A minibinder against a bacterial DUF2914 domain

A tryptophan on one of the β-strands of this bacterial DUF2914 domain-containing protein marks the site considered here, where a 75-residue minibinder lays a strand of its own alongside the target's. All structures and binding outcomes described below come from computational prediction, and none has been measured.

Target sequence: MMKSILGTAILLLAFQSVASGQTIAVEEFEFGTAVENRQIVNADSAFSADVGQVFCFTRITGAESETSVTHIWYLDGVEMATVELPVRGTDWRTWSSKTIFSDWTGEWSVDVLDAEGNMLMSKSFTVGM

Starting binder sequence: QLRLFDDDEPADYIVELTRRDPNGETRTFARLRVSERQAEEFKREFGDEFDVKIEPAEEDDDDFGIDTEFYKLLQ

Backbone model:
């Protein structure tokens, strides 16, 4: 059996939310070194160049039906990653994490977009500064 | 075809993918609420490279998380 079928068929992102007047909000937006028990660990806005990875934790509220948010990671204004995350409830916790190589020092940021691509919030952290 | 958002099957399971880094620390790559079928497929596809933990979802499991590099593997 071909592994590519399982690898390519595991995930299709299906967006079901209708954005007819729905307003969702980012109630918590934190950076840290892990997420445990639905909480950010070692929350901070500045990390050493040796951090290895950073977690971006967001708590999304106000969804009236299933929707999504997108985390877009930047280093010094250059897009480094993008992840679409489902939001399946009216008070929903979701996170993404990014490997940070030791020479990727500078100002990082994450933009949080709604399912229509509108900016909900943006927040920055530093590495090795 | 697998869909995390619109699976026709109930999302009754939590799948957690971890791996030890070379420095000995355990790193979490995903924590996903999925159907039983999806959980079995994660185990088949990724069980050789990752520690894949599958457990029934609890009522208050209201979170979703994924590593950016792992997300790209699913694309």
């Amino acid at each position: 059996m071909m592994k590519s079928i399982l690898g390519t068929a595991i995930l299709l992102l299906a967006f079901q939310s209708v954005a007819s007047g729905q307003t969702i909000a980012v109630e918590e937006f934190e950076f840290g070194t892990a997420v445990e028990n639905r909480q950010i660990v070692n929350a901070d806005s500045a990390f050493s160049a040796d951090v290895g990875q950073v977690f971006c934790f967001t708590r999304i509220t106000g969804a009236e039906s299933e929707t999504s948010v997108t985390h877009i990671w930047y280093l010094d204004g250059v897009e480094m990653a993008t992840v679409e995350l489902p939001v399946r409830g009216t008070d929903w916790r979701t996170w993404s994490s990014k490997t940070i190589f030791s020479d990727w020092t500078g100002e990082w940021s994450v933009d949080v977009l709604d399912a229509e691509g509108n900016m909900l919030m943006s927040k920055s952290f530093t590495v090795g500064m | 075809q697998l869909r995390l958002f619109d699976d026709d099957e109930p999302a009754d399971y939590i799948v957690e993918l971890t791996r030890r880094d070379p420095n000995g620390e355990t790193r979490t790559f995903a924590r996903l609420r999925v159907s039983e079928r999806q959980a079995e497929e994660f185990k088949r596809e990724f069980g050789d490279e990752f520690d894949v933990k599958i457990e029934p979802a609890e009522e208050d499991d209201d979170d979703f998380g994924i590593d950016t590099e792992f997300y790209k593997l699913l694309q």

The tryptophan is the target's Trp95. In the starting model, the binder's Phe64 and Ile66 form backbone hydrogen bonds with target Arg93, Trp95 and Ser97. Ahead of this strand, an acidic binder loop, Asp60 to Asp63, faces target Arg38 and Arg93. After it, a helix sets binder Thr68 against target Trp73, Ala81, Val83 and Lys98. Each candidate carries mutations in the binder and is compared with the working design, the best sequence found up to that point.

The first candidate, Gly65→Ser, is strongly disfavored by the calculation. Gly65 lies in the middle of the pairing strand and only grazes the target's Trp95. Serine presses against that residue, the pose shifts, and binder Asp62 loses its backbone bond to Arg93, although some contacts form nearby. A plausible inference is that the strands pair best with no side chain here. Glycine stays.

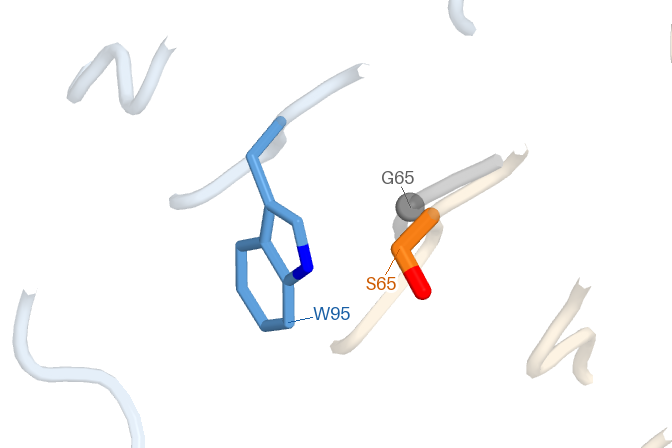
Gly65→Ser beside Trp95, with the old side chain in gray, the new one in orange and target residues in blue. The close-ups each come from a single predicted structure, whose polar contacts are dashed; a bond that most other predictions lack is treated as absent in the text.

Asp63→Gln + Leu74→Tyr is predicted to be neutral. In the acidic loop, glutamine keeps the aspartate's contacts with target Arg38 and Arg93, reaches Val35 and hydrogen-bonds to Trp95. Helical position 74 has no stable contact with either side chain. As the pose shifts, binder Phe64 leaves target Leu85 and Pro86, perhaps offsetting the gains. Neither mutation is kept.

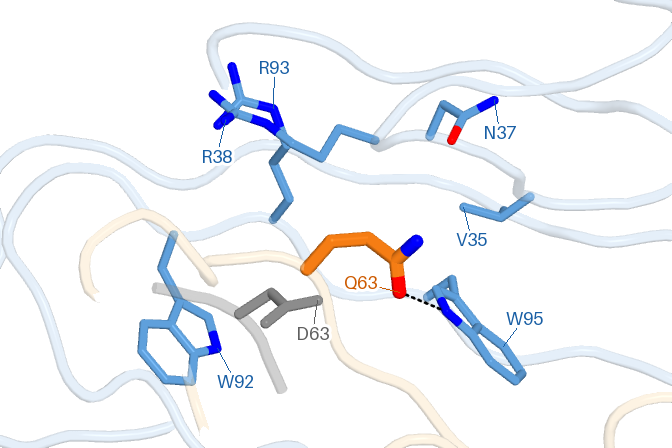
Asp63→Gln with target Val35, Arg38, Arg93 and Trp95.

With Phe5→Tyr, the modelled interface neither improves nor deteriorates. This residue, in the binder's N-terminal loop, rests on target Pro86. Tyrosine preserves that contact and adds a hydrogen bond to the backbone of Glu84, with some shift in pose. Such a bond may do little more than replace one to water, and phenylalanine remains.

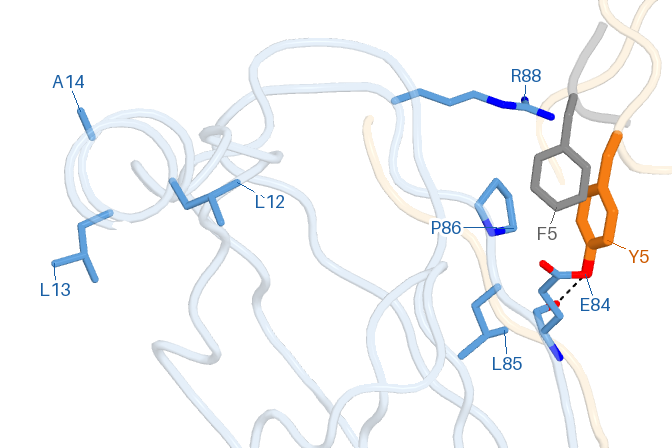
Phe5→Tyr near target Glu84, Leu85 and Pro86.

Asp67→Thr outperforms the working design in silico. The aspartate, at the end of the pairing strand, hydrogen-bonds to target Ser97, whereas threonine only brushes Trp95 and Ser97. The pose adjusts, and binder Glu69 gains hydrogen bonds to the side chain and backbone of target Thr99. Threonine is β-branched and suits strands, so the benefit may lie in how it positions its neighbors. Thr67 enters the working design.

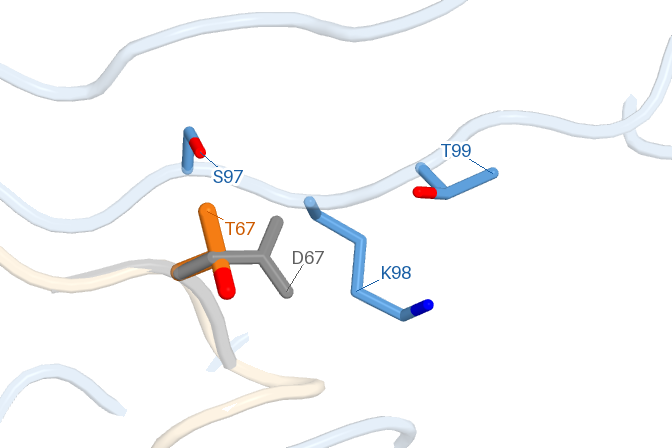
Asp67→Thr beside target Ser97, Lys98 and Thr99.

Asp62→Asn leaves predicted binding essentially unchanged. The loop aspartate forms salt bridges with target Arg38 and Arg93, lies against Trp92 and makes a backbone bond to Arg93. Uncharged asparagine retains only a faint contact with Arg38. The contacts do not explain why so large a loss costs so little, though exposed salt bridges are often weak. The mutation is set aside.

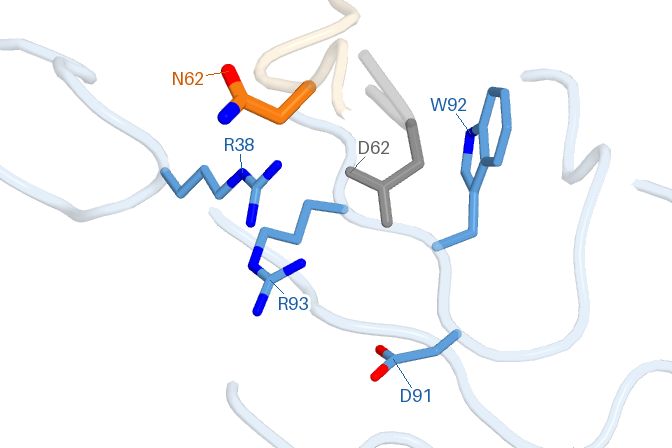
Asp62→Asn with target Arg38, Trp92 and Arg93.

For Asp62→Glu + Tyr71→Glu, the modelled interface deteriorates. Glu62 still forms a salt bridge with target Arg38 but loses Trp92 and Arg93. In the helix, Tyr71 lies against target Val83 and Glu84 and hydrogen-bonds to the latter's backbone; glutamate keeps only Val83 and brings a negative charge near an acidic residue. Given the tolerance of Asn62, position 71 is the likelier cause, but neither mutation is tested alone. Both are dropped.

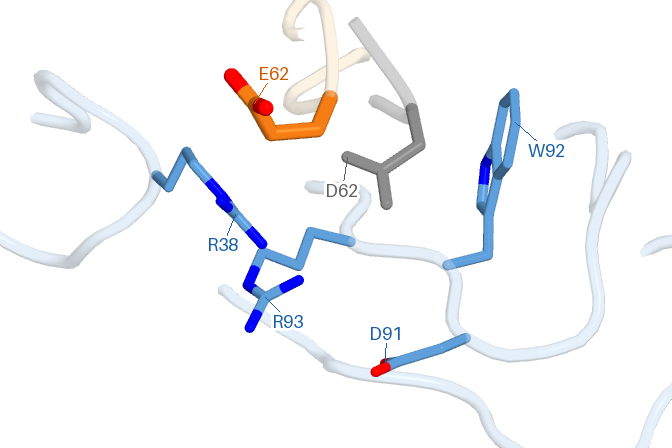
Asp62→Glu with target Arg38, Trp92 and Arg93.

The calculation is indifferent to Asp62→Ala. Alanine gives up both salt bridges while retaining the contact with target Trp92 and the backbone bond to Arg93, and binder Thr28 regains a contact with Trp95. Together with the asparagine result, this suggests that the charge at position 62 is dispensable. The working design is unchanged.

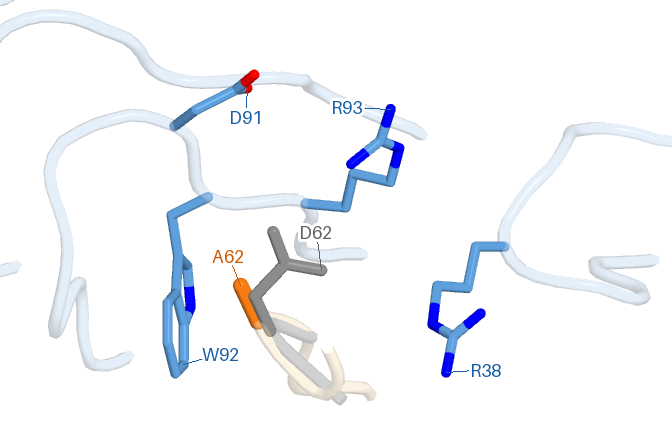
Asp62→Ala with target Arg38, Trp92 and Arg93.

Asp63→Ala is predicted to boost binding. The aspartate lies against target Arg38 and Arg93 without forming a salt bridge. Alanine touches Phe57 and Arg93, and its backbone hydrogen-bonds to Trp95. Binder Arg33 also settles against target Arg88 and Trp92, while Asp62 loses its bonds to Arg93 and its salt bridge to Arg38. A small nonpolar group probably fits this aromatic surface better than either aspartate or the longer glutamine. Ala63 is carried forward.

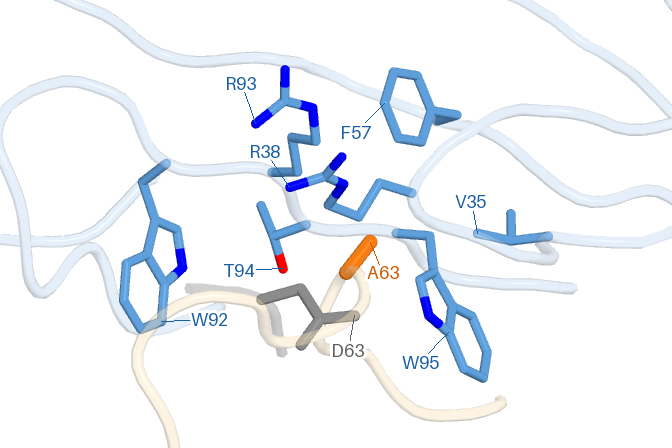
Asp63→Ala among target Arg38, Phe57, Arg93 and Trp95.

Asp62→Asn, now on the Ala63 background, is predicted to be neutral. Here the aspartate hydrogen-bonds to the backbone of target Asn37 and Arg38, and asparagine merely skims those residues and Glu36. Position 62 thus changes partners with its context and appears to depend on neither set. Aspartate is retained.

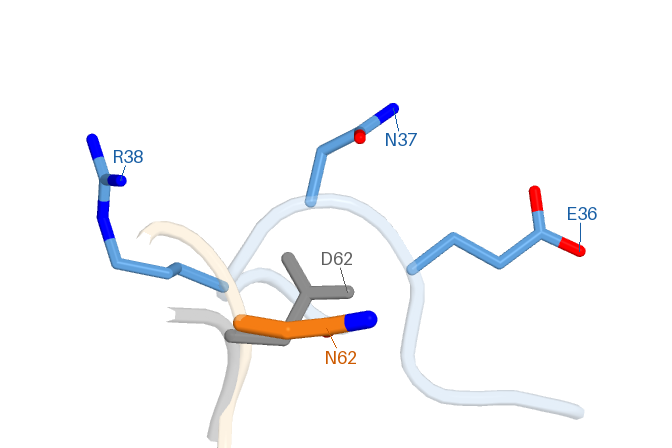
Asp62→Asn near target Glu36, Asn37 and Arg38.

Ile66→Ser is predicted to be highly deleterious. The isoleucine's backbone bonds to target Trp95 and Ser97, and with serine the model finds no reliable placement for the binder. Serine could in principle make the same bonds, so the branched, hydrophobic side chain presumably helps to hold the strand in shape. The mutation is rejected.

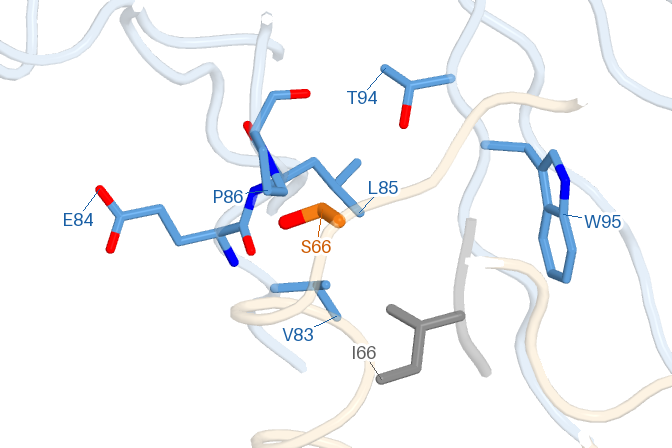
Ile66→Ser, laid onto the earlier design's pose, with target Val83, Leu85 and Trp95.

Arg27→Glu performs on a par with the working design in silico. From the binder's second strand, arginine hydrogen-bonds to target Gln53 and Thr99, whereas the shorter glutamate scarcely reaches Gln53. Since even a charge reversal is tolerated, these bonds seem peripheral. Arg27 stays.

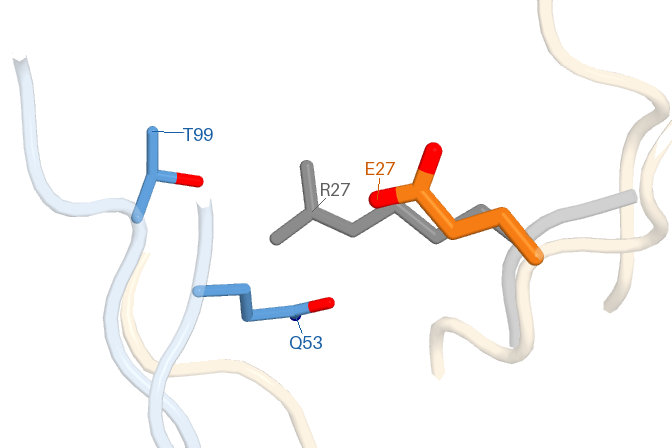
Arg27→Glu facing target Gln53 and Thr99.

Asp7→Phe makes no appreciable difference to predicted binding. The aspartate, in the N-terminal loop, has no lasting contact with the target. Phenylalanine lies against target Glu66 and Arg88, and the backbone of binder Asp60 gains a bond to Arg38. Aromatic rings often pack well on arginine, but these additions are evidently insufficient, and the candidate is not adopted.

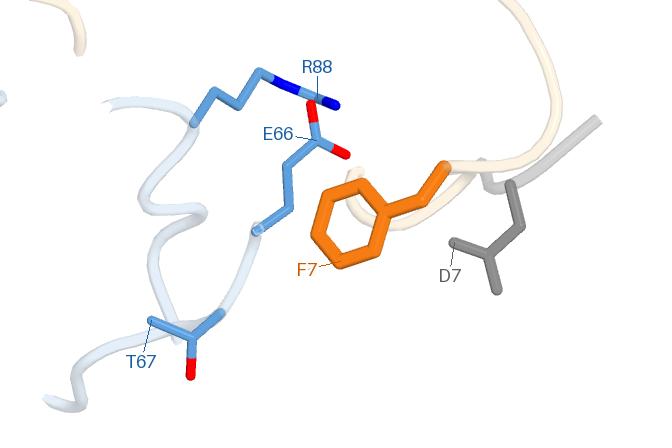
Asp7→Phe with target Glu66, Thr67 and Arg88.

Asp6→Gln + Ile66→Val is predicted to be neutral. Neither residue at loop position 6 engages the target consistently, and valine preserves the backbone bonds to target Trp95 and Ser97. Valine shares the branching and hydrophobicity that serine lacks, which supports the idea that position 66 needs these properties more than an exact size. Neither mutation is carried forward.

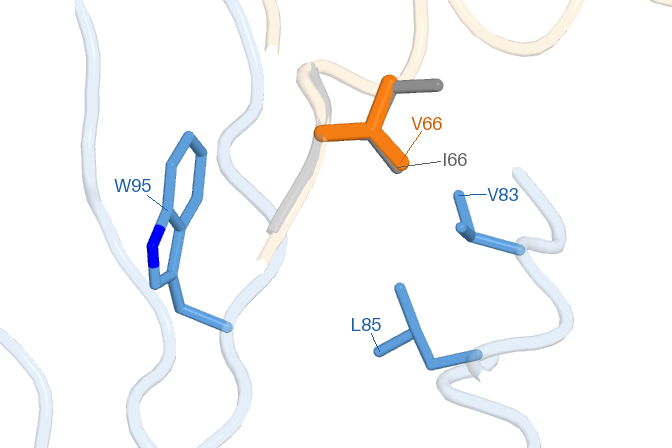
Ile66→Val beside target Val83, Leu85 and Trp95.

Phe5→Val + Asp7→Phe is favored by the calculation. Valine keeps the contacts of Phe5 with target Ser68, Glu84 and Pro86 but releases Leu85. Phe7, replacing the unengaged aspartate, now reaches target Thr67 and Pro86 as well as Glu66 and Arg88, and the backbone bond to Arg88 passes from binder Leu4 to Asp6. Because Phe7 alone is neutral, the smaller Val5 may give the ring room to settle, although Val5 is never tested by itself. Both join the working design.

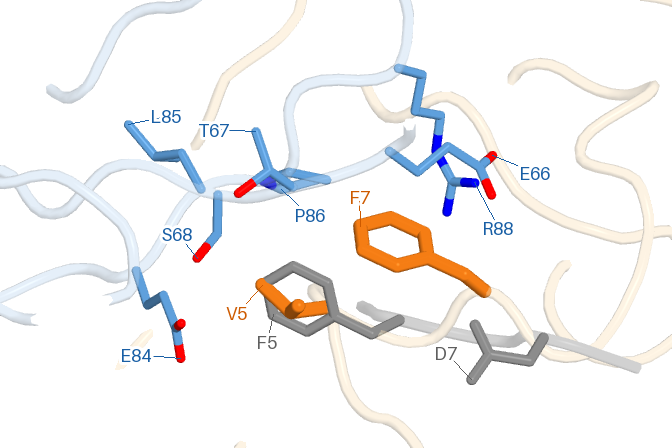
Phe5→Val + Asp7→Phe against target Glu66, Thr67, Ser68, Glu84, Pro86 and Arg88.

Gly65→Gln underperforms by a wide margin in silico. Where glycine lightly touches target Thr94 and Trp95, glutamine bears on the tryptophan. Binder Asp62 recovers its salt bridges, but Asp6 and Arg33 lose contacts with target Arg88, and Asp61 loses its salt bridge to Arg93. As with serine, a side chain here seems to disturb the wider interface, and glycine is kept.

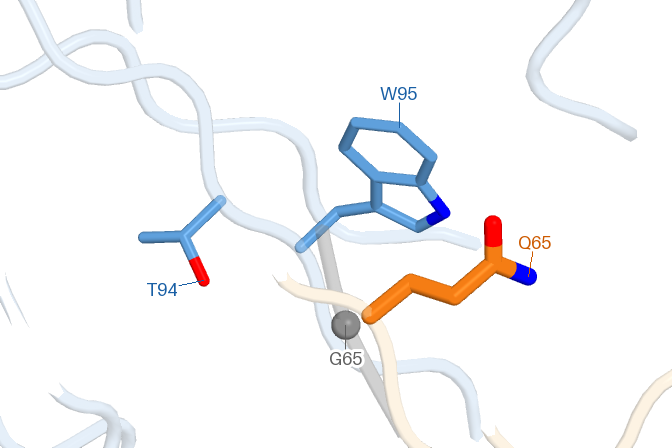
Gly65→Gln beside target Thr94 and Trp95.

Gly65→Pro is predicted to diminish binding sharply. In place of glycine's light contact with target Thr94 and Trp95, the calculation yields no dependable complex. Proline adds bulk, as serine and glutamine do, and its ring also restricts the backbone, which probably hinders strand pairing further. It is discarded.

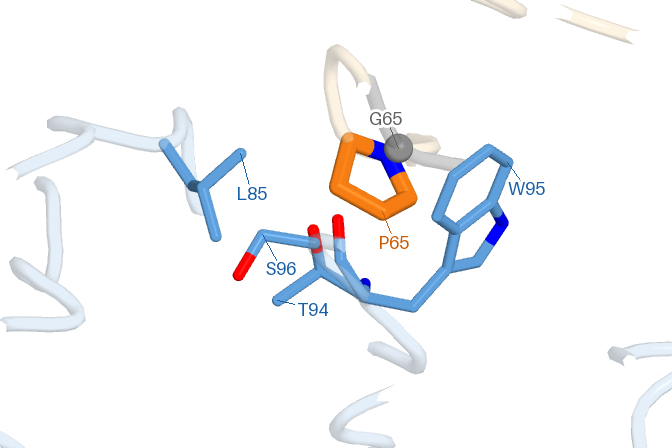
Gly65→Pro, laid onto the earlier design's pose, with target Leu85, Thr94, Trp95 and Ser96.

The best design overall carries Phe5→Val + Asp7→Phe + Asp63→Ala + Asp67→Thr. It far outperforms the starting sequence in silico, and its interface is predicted with confidence.

Final binder sequence: QLRLVDFDEPADYIVELTRRDPNGETRTFARLRVSERQAEEFKREFGDEFDVKIEPAEEDDDAFGITTEFYKLLQ

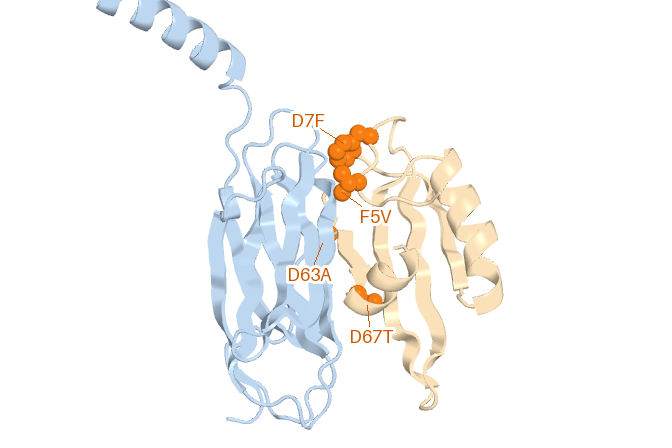
The whole final complex, with the target in pale blue, the binder in pale orange and the side chains that differ from the start as orange spheres.

Above all, the predictions favor a binder strand that pairs closely with target Arg93 to Ser97. Binder Phe64 and position 66 supply the backbone bonds, with glycine between them opposite Trp95 and a branched hydrophobic residue, isoleucine or valine, at 66. On either side, alanine at 63 and threonine at 67 are preferred to aspartate. The following helix holds Thr68 against target Trp73, Ala81 and Val83, and Glu69 against Lys98 and Thr99, although neither binder position is varied here. Tyr71, beside target Val83 and Glu84, is probably worth preserving. In the N-terminal loop, the favored combination is a small hydrophobic residue at 5 and an aromatic ring at 7, covering target Pro86 and Arg88.

The changes to avoid, according to the calculation, are any replacement of Gly65, a small polar residue at 66 and, less certainly, an acid at 71. The salt bridges of binder Asp62 and the hydrogen bonds of Arg27 contribute little to predicted binding, so this target appears to reward a well-fitted strand and nonpolar packing more than polar contacts at the rim.